Fitting an antibody to a Halobacteriales BsuPI domain protein

A protein surface that mixes acidic side chains with exposed hydrophobic ones poses an awkward problem. A binder has to cover the greasy groups without stripping water from charges it cannot pair. Here that surface belongs to an intracellular proteinase inhibitor BsuPI domain-containing protein from Halobacteriales, and the binder is an antibody Fv. All structures and binding outcomes below are computed predictions, not measurements.

The target sequence: MLESSLEVTVGAEVRLRFNVVNASGETVELTFRDSGRADFAVYTDDGEEVWRWSDGRMFMQALQYSDLQPGQAATFTESWPDPTPGDYTAEAELRAVDQDVGSRTPFSV

The starting antibody: VH: QVQLVQSGAEVKKPGASVKVSCKAFGYTFTKYFIHWVRQAPGQGLEWVGWIVPSKGRTNYAQKFQGRVTMTRDTSISTAYMELSRLRSDDTAVYYCARNYRKPRGLDIWGQGTMVTVSS VL: DIQMTQSPSSVSASVGDRVTIACRASESVNKYLNWYQQRPGKAPQLLIYAASTLQSGVPSRFSGSGSGTDFTLTINSLQPEDFATYYCQQTLYLPFTFGGGTKLEIK

This is the structural model for those sequences.
Amino acid sequence: MLESSLEVTVGAEVRLRFNVVNASGETVELTFRDSGRADFAVYTDDGEEVWRWSDGRMFMQALQYSDLQPGQAATFTESWPDPTPGDYTAEAELRAVDQDVGSRTPFSV
Amino acid sequence: QVQLVQSGAEVKKPGASVKVSCKAFGYTFTKYFIHWVRQAPGQGLEWVGWIVPSKGRTNYAQKFQGRVTMTRDTSISTAYMELSRLRSDDTAVYYCARNYRKPRGLDIWGQGTMVTVSS
Amino acid sequence: DIQMTQSPSSVSASVGDRVTIACRASESVNKYLNWYQQRPGKAPQLLIYAASTLQSGVPSRFSGSGSGTDFTLTINSLQPEDFATYYCQQTLYLPFTFGGGTKLEIK
């Protein structure tokens, strides 16, 4: 139904681009419990979370509603600002209460 | 016919737990959110929380956080609310109600379950 | 939490009367405001959602208006079955909150 991808670009920061597309033939209705519509995290190979985009951020606690028409996409882009050398996996997820959509992408700094 | 049918009345002592069930009929259970709303005798309506049956995600009003657990079993189209460490001021009728995932109000309500906590 | 204040808390009226019930939110809830009717001993029933949209099957003598913080439920030409308690509810901010209710009694 929804399909997603996570592109990782390594530079001075690690850029994370999460794309969610409605690959079905019908409208997908999304409900979010707050303004934090997507989230990102970085894990070591051992599974330790070394960074999470939402940590320390404040979100408006109003419900958010959005629709994705057939073929329509939503894109979320964030950066891990001070990466250390190592092997990692990036994870992104759509924080819609009625969807289970996310992607993981291994990368090295 | 679209309806929500709740489990029967409960009498509990302070400190106990209660689990109320809410079985859905006549519609696709996973297309609607299930809310729990309570009403103490002679009082108004109080929102307890909601569950998203398709994914099992929940939100609770802060005053119930840590004491309430909402679950569901999609195979039998049933939602549950468990309230622990009961006290006398938890005495109320507990309703389940559905709303379409967009905000269209609570259009179908269960008949209510009286929970009495005797002190 | 958003506080919802209803007025009056009770009203006495006769069959055929026009009655208005007010609901005020402590912060703007845009149009995310519902109205419910509860007859004695029964579960609430949805009357109006999105401030002014009548739920299917609800008689046209019921109407809702308002946005932001101030909302009104109006009942034109009261019928015997309209004697009940009415609640407003905001659904923009978690936790969802109800007004304290307005009891409509027969005169």

Residues are numbered sequentially along each chain, not by an antibody convention. In the starting model, the light chain lies against target Gln61, Ala62, Leu63 and Tyr65. The heavy chain shares target Leu63 and Tyr65, and also reaches the strand bearing Glu29 and Thr31 and the acidic loop from Ala96 to Asp100. Each mutant is made from the running best and compared with it.

Light-chain N30S leaves predicted binding about the same. Neither asparagine nor the smaller serine makes a lasting contact with the target from this CDR-L1 position, which probably explains the indifference. The starting design remains the running best.

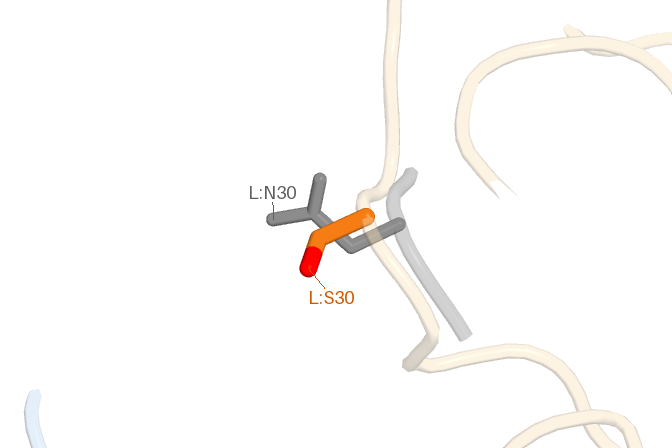
Light-chain N30S is shown with the old side chain gray and the new one orange; target residues, blue in these close-ups, are too distant to appear here. The close-ups each come from a single predicted structure, whose polar contacts are dashed; the discussion ignores those that don't recur across predictions.

Heavy-chain N99D gives a predicted loss and is dropped. The asparagine, in CDR-H3, has no persistent target contact, and the mutant cannot be placed on the target with confidence. A new negative charge might disturb the loop's shape, but the contacts do not explain the result.

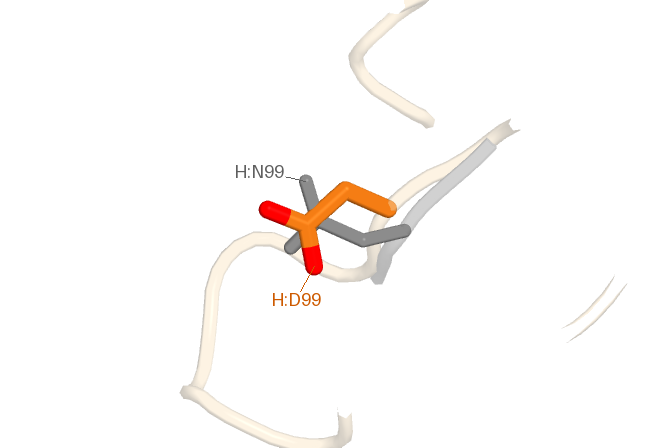
Heavy-chain N99D is laid onto the earlier design's pose, with no target residue near enough to draw.

Heavy-chain K55L and light-chain K31S together bring a predicted gain. In CDR-H2, the lysine rests against target Asp98, Gln99 and Asp100 without forming a salt bridge, and leucine keeps the contacts with Asp98 and Gln99. Light-chain position 31, in CDR-L1, has no regular partner before or after. Elsewhere, heavy-chain Arg101 loses its backbone hydrogen bond to target Thr31. Leucine may offer similar packing with less flexibility, but neither mutation can be credited alone. Both are carried forward.

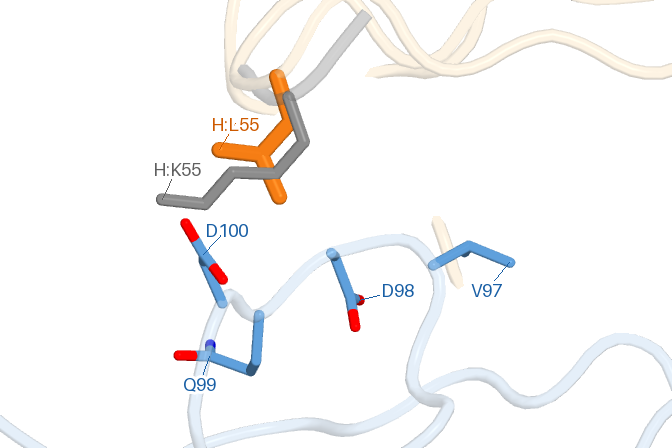
Heavy-chain K55L is shown beside target Val97, Asp98, Gln99 and Asp100.

With light-chain T91D, the prediction is essentially unchanged. The CDR-L3 threonine only grazes target Leu63, and aspartate brushes Leu63 and Tyr65 just as lightly. Heavy-chain Arg101 regains its backbone hydrogen bond to target Thr31, without evident net benefit. The running best keeps threonine.

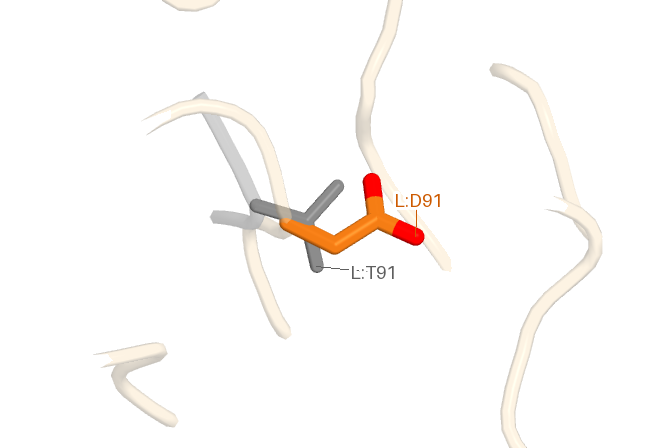
Light-chain T91D is shown with no target residue within drawing distance.

A large predicted loss follows heavy-chain V52M. The CDR-H2 valine sits against target Val97 and Asp98, whereas the methionine mutant has no reliable modelled placement. Valine is short and branched, so a plausible reading is that the longer side chain has no room this close to the target loop. Valine stays.

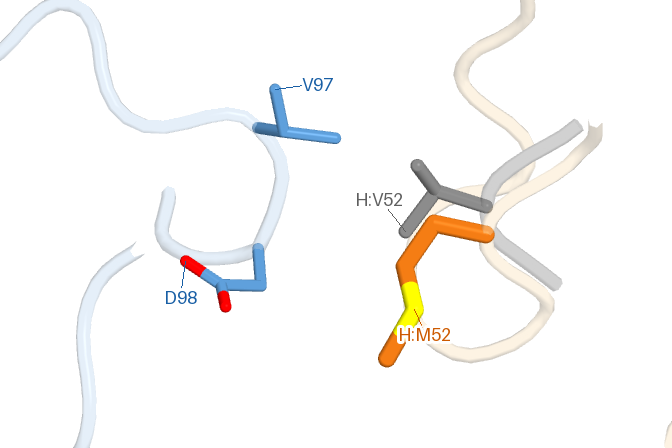
Heavy-chain V52M is shown with target Val97 and Asp98.

Light-chain L94P produces a large predicted loss and is discarded. This CDR-L3 leucine joins light-chain Phe96 and heavy-chain Trp50 in a hydrophobic cluster around target Leu63. With proline, no convincing complex emerges. Proline has less reach and restricts the backbone, so it could spoil the packing, the loop shape or both.

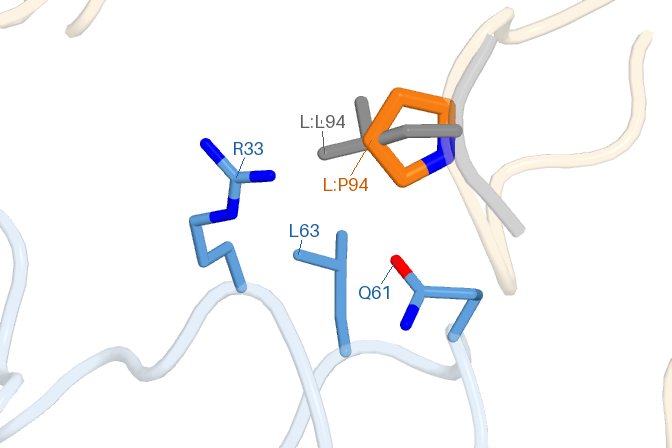
Light-chain L94P is overlaid on the earlier design's pose, near target Arg33, Gln61 and Leu63.

For heavy-chain P103I, the result is a steep predicted loss. The proline ring in CDR-H3 lies against target Tyr65, a common and favorable pairing of proline with an aromatic group. The isoleucine mutant's position on the target is uncertain. Since isoleucine is also nonpolar, the ring's shape or its hold on the backbone probably matters, and proline is retained.

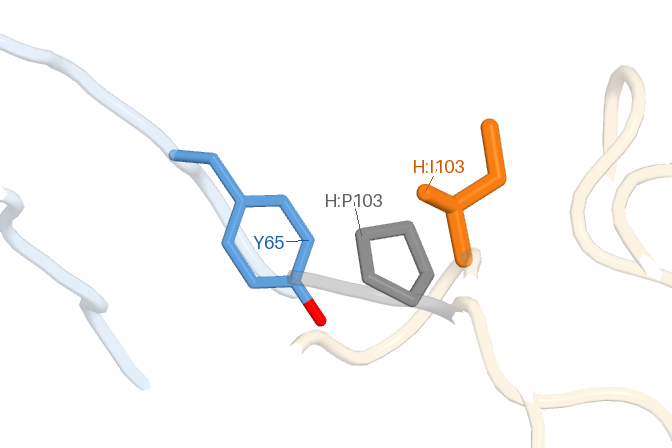
Heavy-chain P103I is placed on the earlier design's pose beside target Tyr65.

Heavy-chain F33T leads to a large predicted loss. The CDR-H1 phenylalanine spans target Thr31 and Val97, linking the strand to the acidic loop. The mutant yields no dependable binding geometry, perhaps because threonine is far too small to cover the same surface. The running best is unchanged.

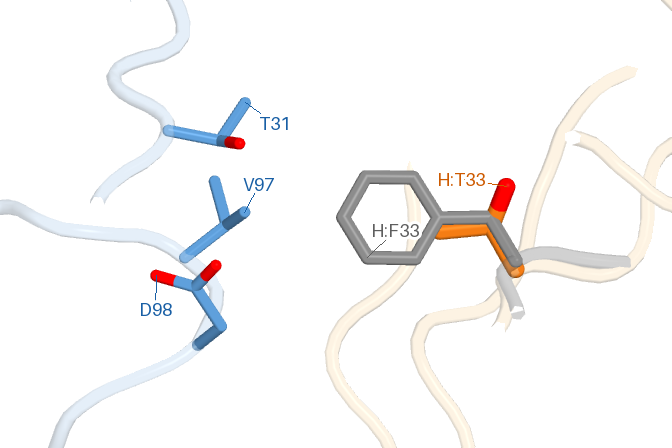
Heavy-chain F33T is laid onto the earlier design's pose with target Thr31, Val97 and Asp98.

Light-chain L94K comes out as a large predicted loss and is set aside. Leucine's contact with target Leu63 gives way to a complex that cannot be modelled confidently. Lysine imposes none of proline's backbone restrictions, so the two results together suggest that leucine's hydrophobic fit is itself important.

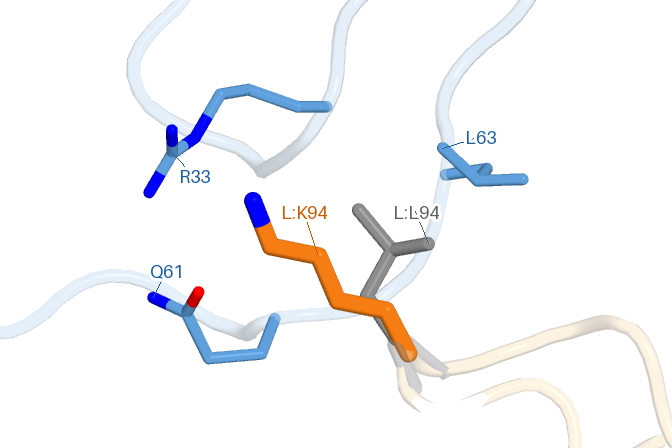
Light-chain L94K is superimposed on the earlier design's pose with target Arg33, Gln61 and Leu63.

Light-chain L92I earns a predicted gain and joins the running best. Both isomers touch target Ala62 from CDR-L3 and make a backbone-to-backbone hydrogen bond with target Leu63. The differences lie elsewhere: light-chain Thr91 gains a backbone hydrogen bond to target Tyr65, while heavy-chain Tyr100 loses its hydrogen bond to target Glu29. Isoleucine branches close to the main chain and favors extended conformations, which may help align CDR-L3 with the target.

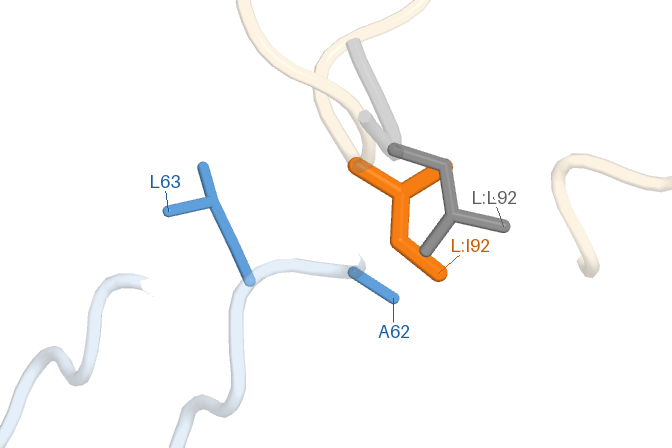
Light-chain L92I is shown next to target Ala62 and Leu63.

A predicted loss comes with light-chain Y32F, so this CDR-L1 tyrosine is kept. Either ring lies against target Tyr65, and the mutant adds contact between heavy-chain Arg101 and target Glu29. The missing hydroxyl has no identified hydrogen bond to the target, leaving the loss unexplained by the contacts.

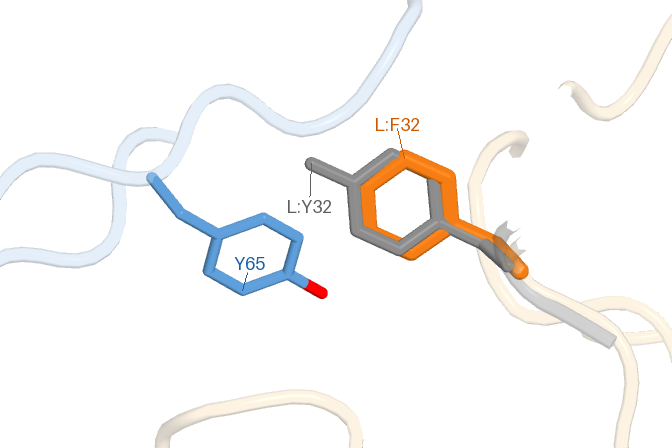
Light-chain Y32F is shown with target Tyr65.

Pairing heavy-chain R57Y with light-chain I92A causes a large predicted loss. The CDR-H2 arginine leans on target Val97 and hydrogen bonds to the backbone of Ala96, Val97 and Gln99. Tyrosine still touches Val97, but trades those bonds for packing and a hydrogen bond with target Arg33. On the light chain, alanine keeps the backbone bond to target Leu63 but loses contact with Ala62.

The changes spread. Heavy-chain Phe33 comes away from target Val97 and Asp98, and light-chain Thr91 loses its bond to target Tyr65, although heavy-chain Tyr100 recovers its bond to target Glu29. Both sides of the interface appear to loosen, so the blame cannot be assigned to one mutation. Neither is kept.

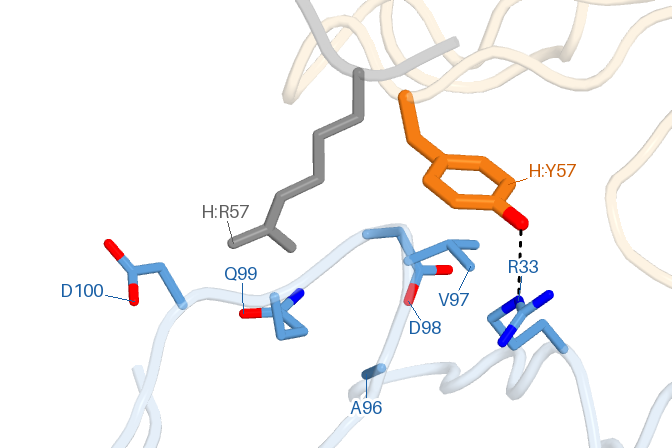
Heavy-chain R57Y is shown with target Arg33 and the loop from Ala96 to Asp100.

Heavy-chain R101K makes no appreciable difference to predicted binding. In the running best, this CDR-H3 arginine only skims target Glu29. Lysine settles against Glu29 and Asp98 and forms a salt bridge with Asp98. An exposed ion pair often only repays the cost of shedding water, which may be the case here. Arginine remains.

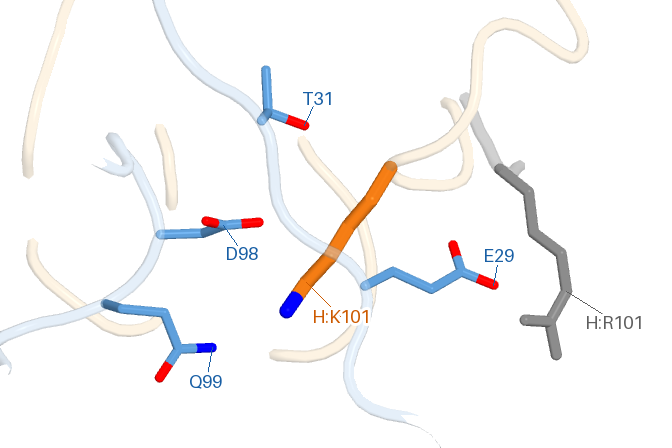
Heavy-chain R101K is shown with the old binder laid onto the new pose, among target Glu29, Thr31, Asp98 and Gln99.

Heavy-chain R57H registers a predicted loss and is not adopted. Histidine preserves the contact with target Val97 but none of arginine's hydrogen bonds to the loop backbone. Because this mutation comes alone, it points more directly to the likely value of arginine's long reach and its guanidinium group, which can donate to several carbonyls at once.

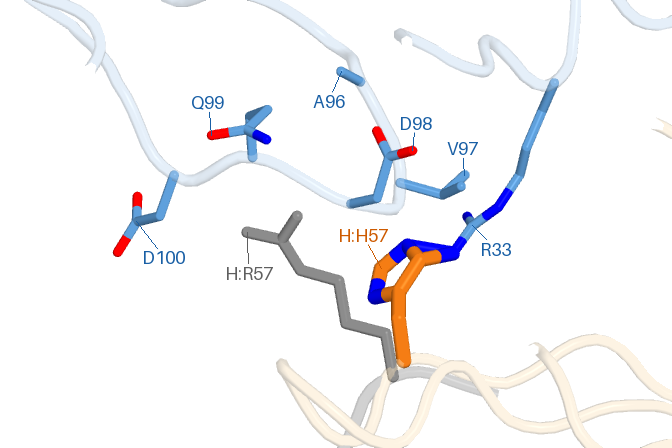
Heavy-chain R57H is shown near target Arg33 and residues Ala96 to Asp100.

The combination of heavy-chain L55T and R57L is a predicted loss. Threonine keeps contact with target Asp98, gives up Gln99 and adds a hydrogen bond to the Val97 backbone. Leucine at position 57 meets target Arg33 and Val97, but its side chain cannot form hydrogen bonds. Heavy-chain Tyr100 and Arg101 regain their bonds to target Glu29 and Thr31, while light-chain Thr91 loses its bond to target Tyr65. Losing arginine's grip on the backbone would fit every replacement at position 57, though threonine may contribute. Both mutations are dropped.

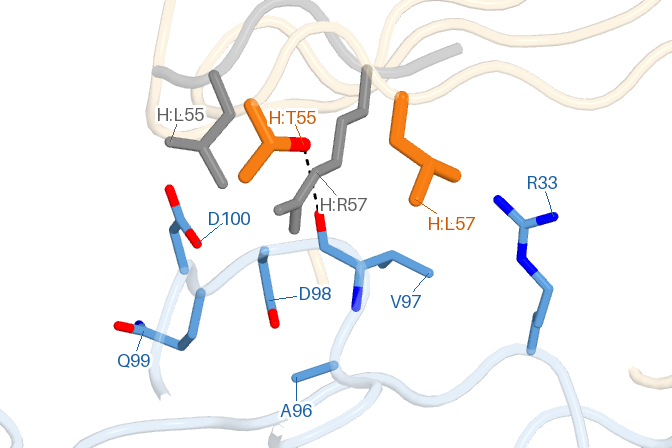
Heavy-chain L55T and R57L are shown with target Arg33 and the Ala96 to Asp100 loop.

Heavy-chain Y32H delivers a predicted gain and is carried forward. Neither tyrosine nor histidine consistently touches the target from this CDR-H1 position, and heavy-chain Lys102 loses a salt bridge to target Asp67. An indirect effect on neighboring heavy-chain Lys31 or Phe33 is conceivable, but the contacts do not account for the gain.

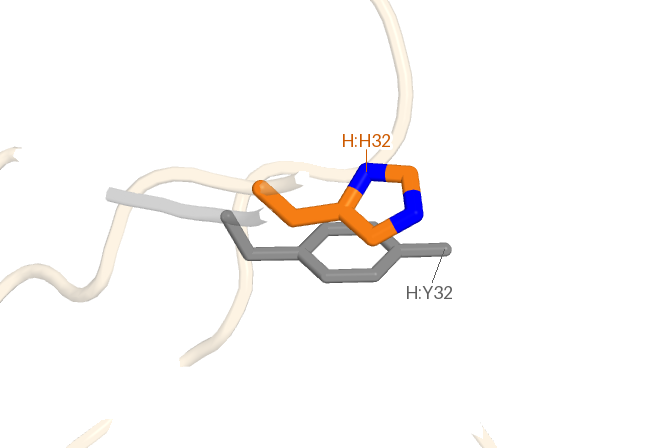
Heavy-chain Y32H is shown with no target residue close enough to include.

That mutant is the best design overall, carrying heavy-chain Y32H and K55L with light-chain K31S and L92I. It represents a large predicted gain over the start, although its interface is modelled with only moderate confidence.

The final antibody: VH: QVQLVQSGAEVKKPGASVKVSCKAFGYTFTKHFIHWVRQAPGQGLEWVGWIVPSLGRTNYAQKFQGRVTMTRDTSISTAYMELSRLRSDDTAVYYCARNYRKPRGLDIWGQGTMVTVSS VL: DIQMTQSPSSVSASVGDRVTIACRASESVNSYLNWYQQRPGKAPQLLIYAASTLQSGVPSRFSGSGSGTDFTLTINSLQPEDFATYYCQQTIYLPFTFGGGTKLEIK

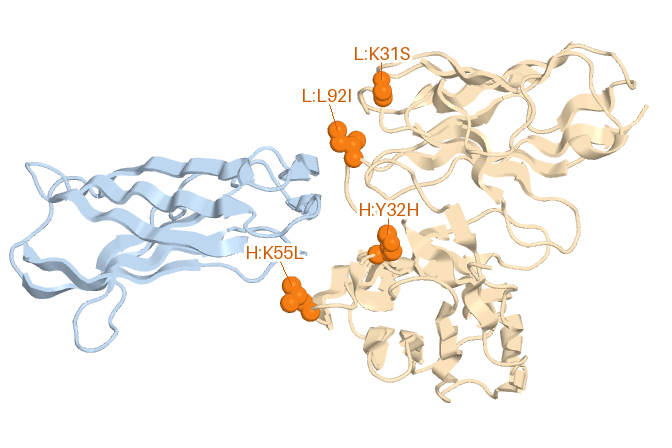
The whole final complex is shown with the target pale blue, the binder pale orange and the side chains that differ from the start as orange spheres.

The predictions favor a binder that combines close nonpolar packing with hydrogen bonds to the target's backbone. Around target Leu63, that means leucine at light-chain position 94, alongside light-chain Phe96 and heavy-chain Trp50, both untested by mutation. Isoleucine is preferred to leucine at light-chain position 92, beside target Ala62. Target Tyr65 is best served by heavy-chain Pro103 and by light-chain Tyr32 with its hydroxyl intact.

At the acidic loop, the favored heavy-chain residues are a broad aromatic at position 33, a compact valine at 52 and an arginine at 57 to reach the backbone. Leucine at heavy-chain position 55 is supported only in company with light-chain Ser31. Just outside the contact surface, the predictions prefer histidine at heavy-chain position 32 and asparagine over aspartate at 99.

They argue against proline or lysine at light-chain position 94 and, on the heavy chain, against lengthening Val52, shrinking Phe33 or giving up Arg57 or Pro103. The final model does pair heavy-chain Lys31 with target Glu26 and heavy-chain Arg101 with target Glu29, but adding a salt bridge need not bring a predicted gain, and losing one need not prevent it. Even on this acidic surface, the predictions favor attending first to shape and backbone hydrogen bonds.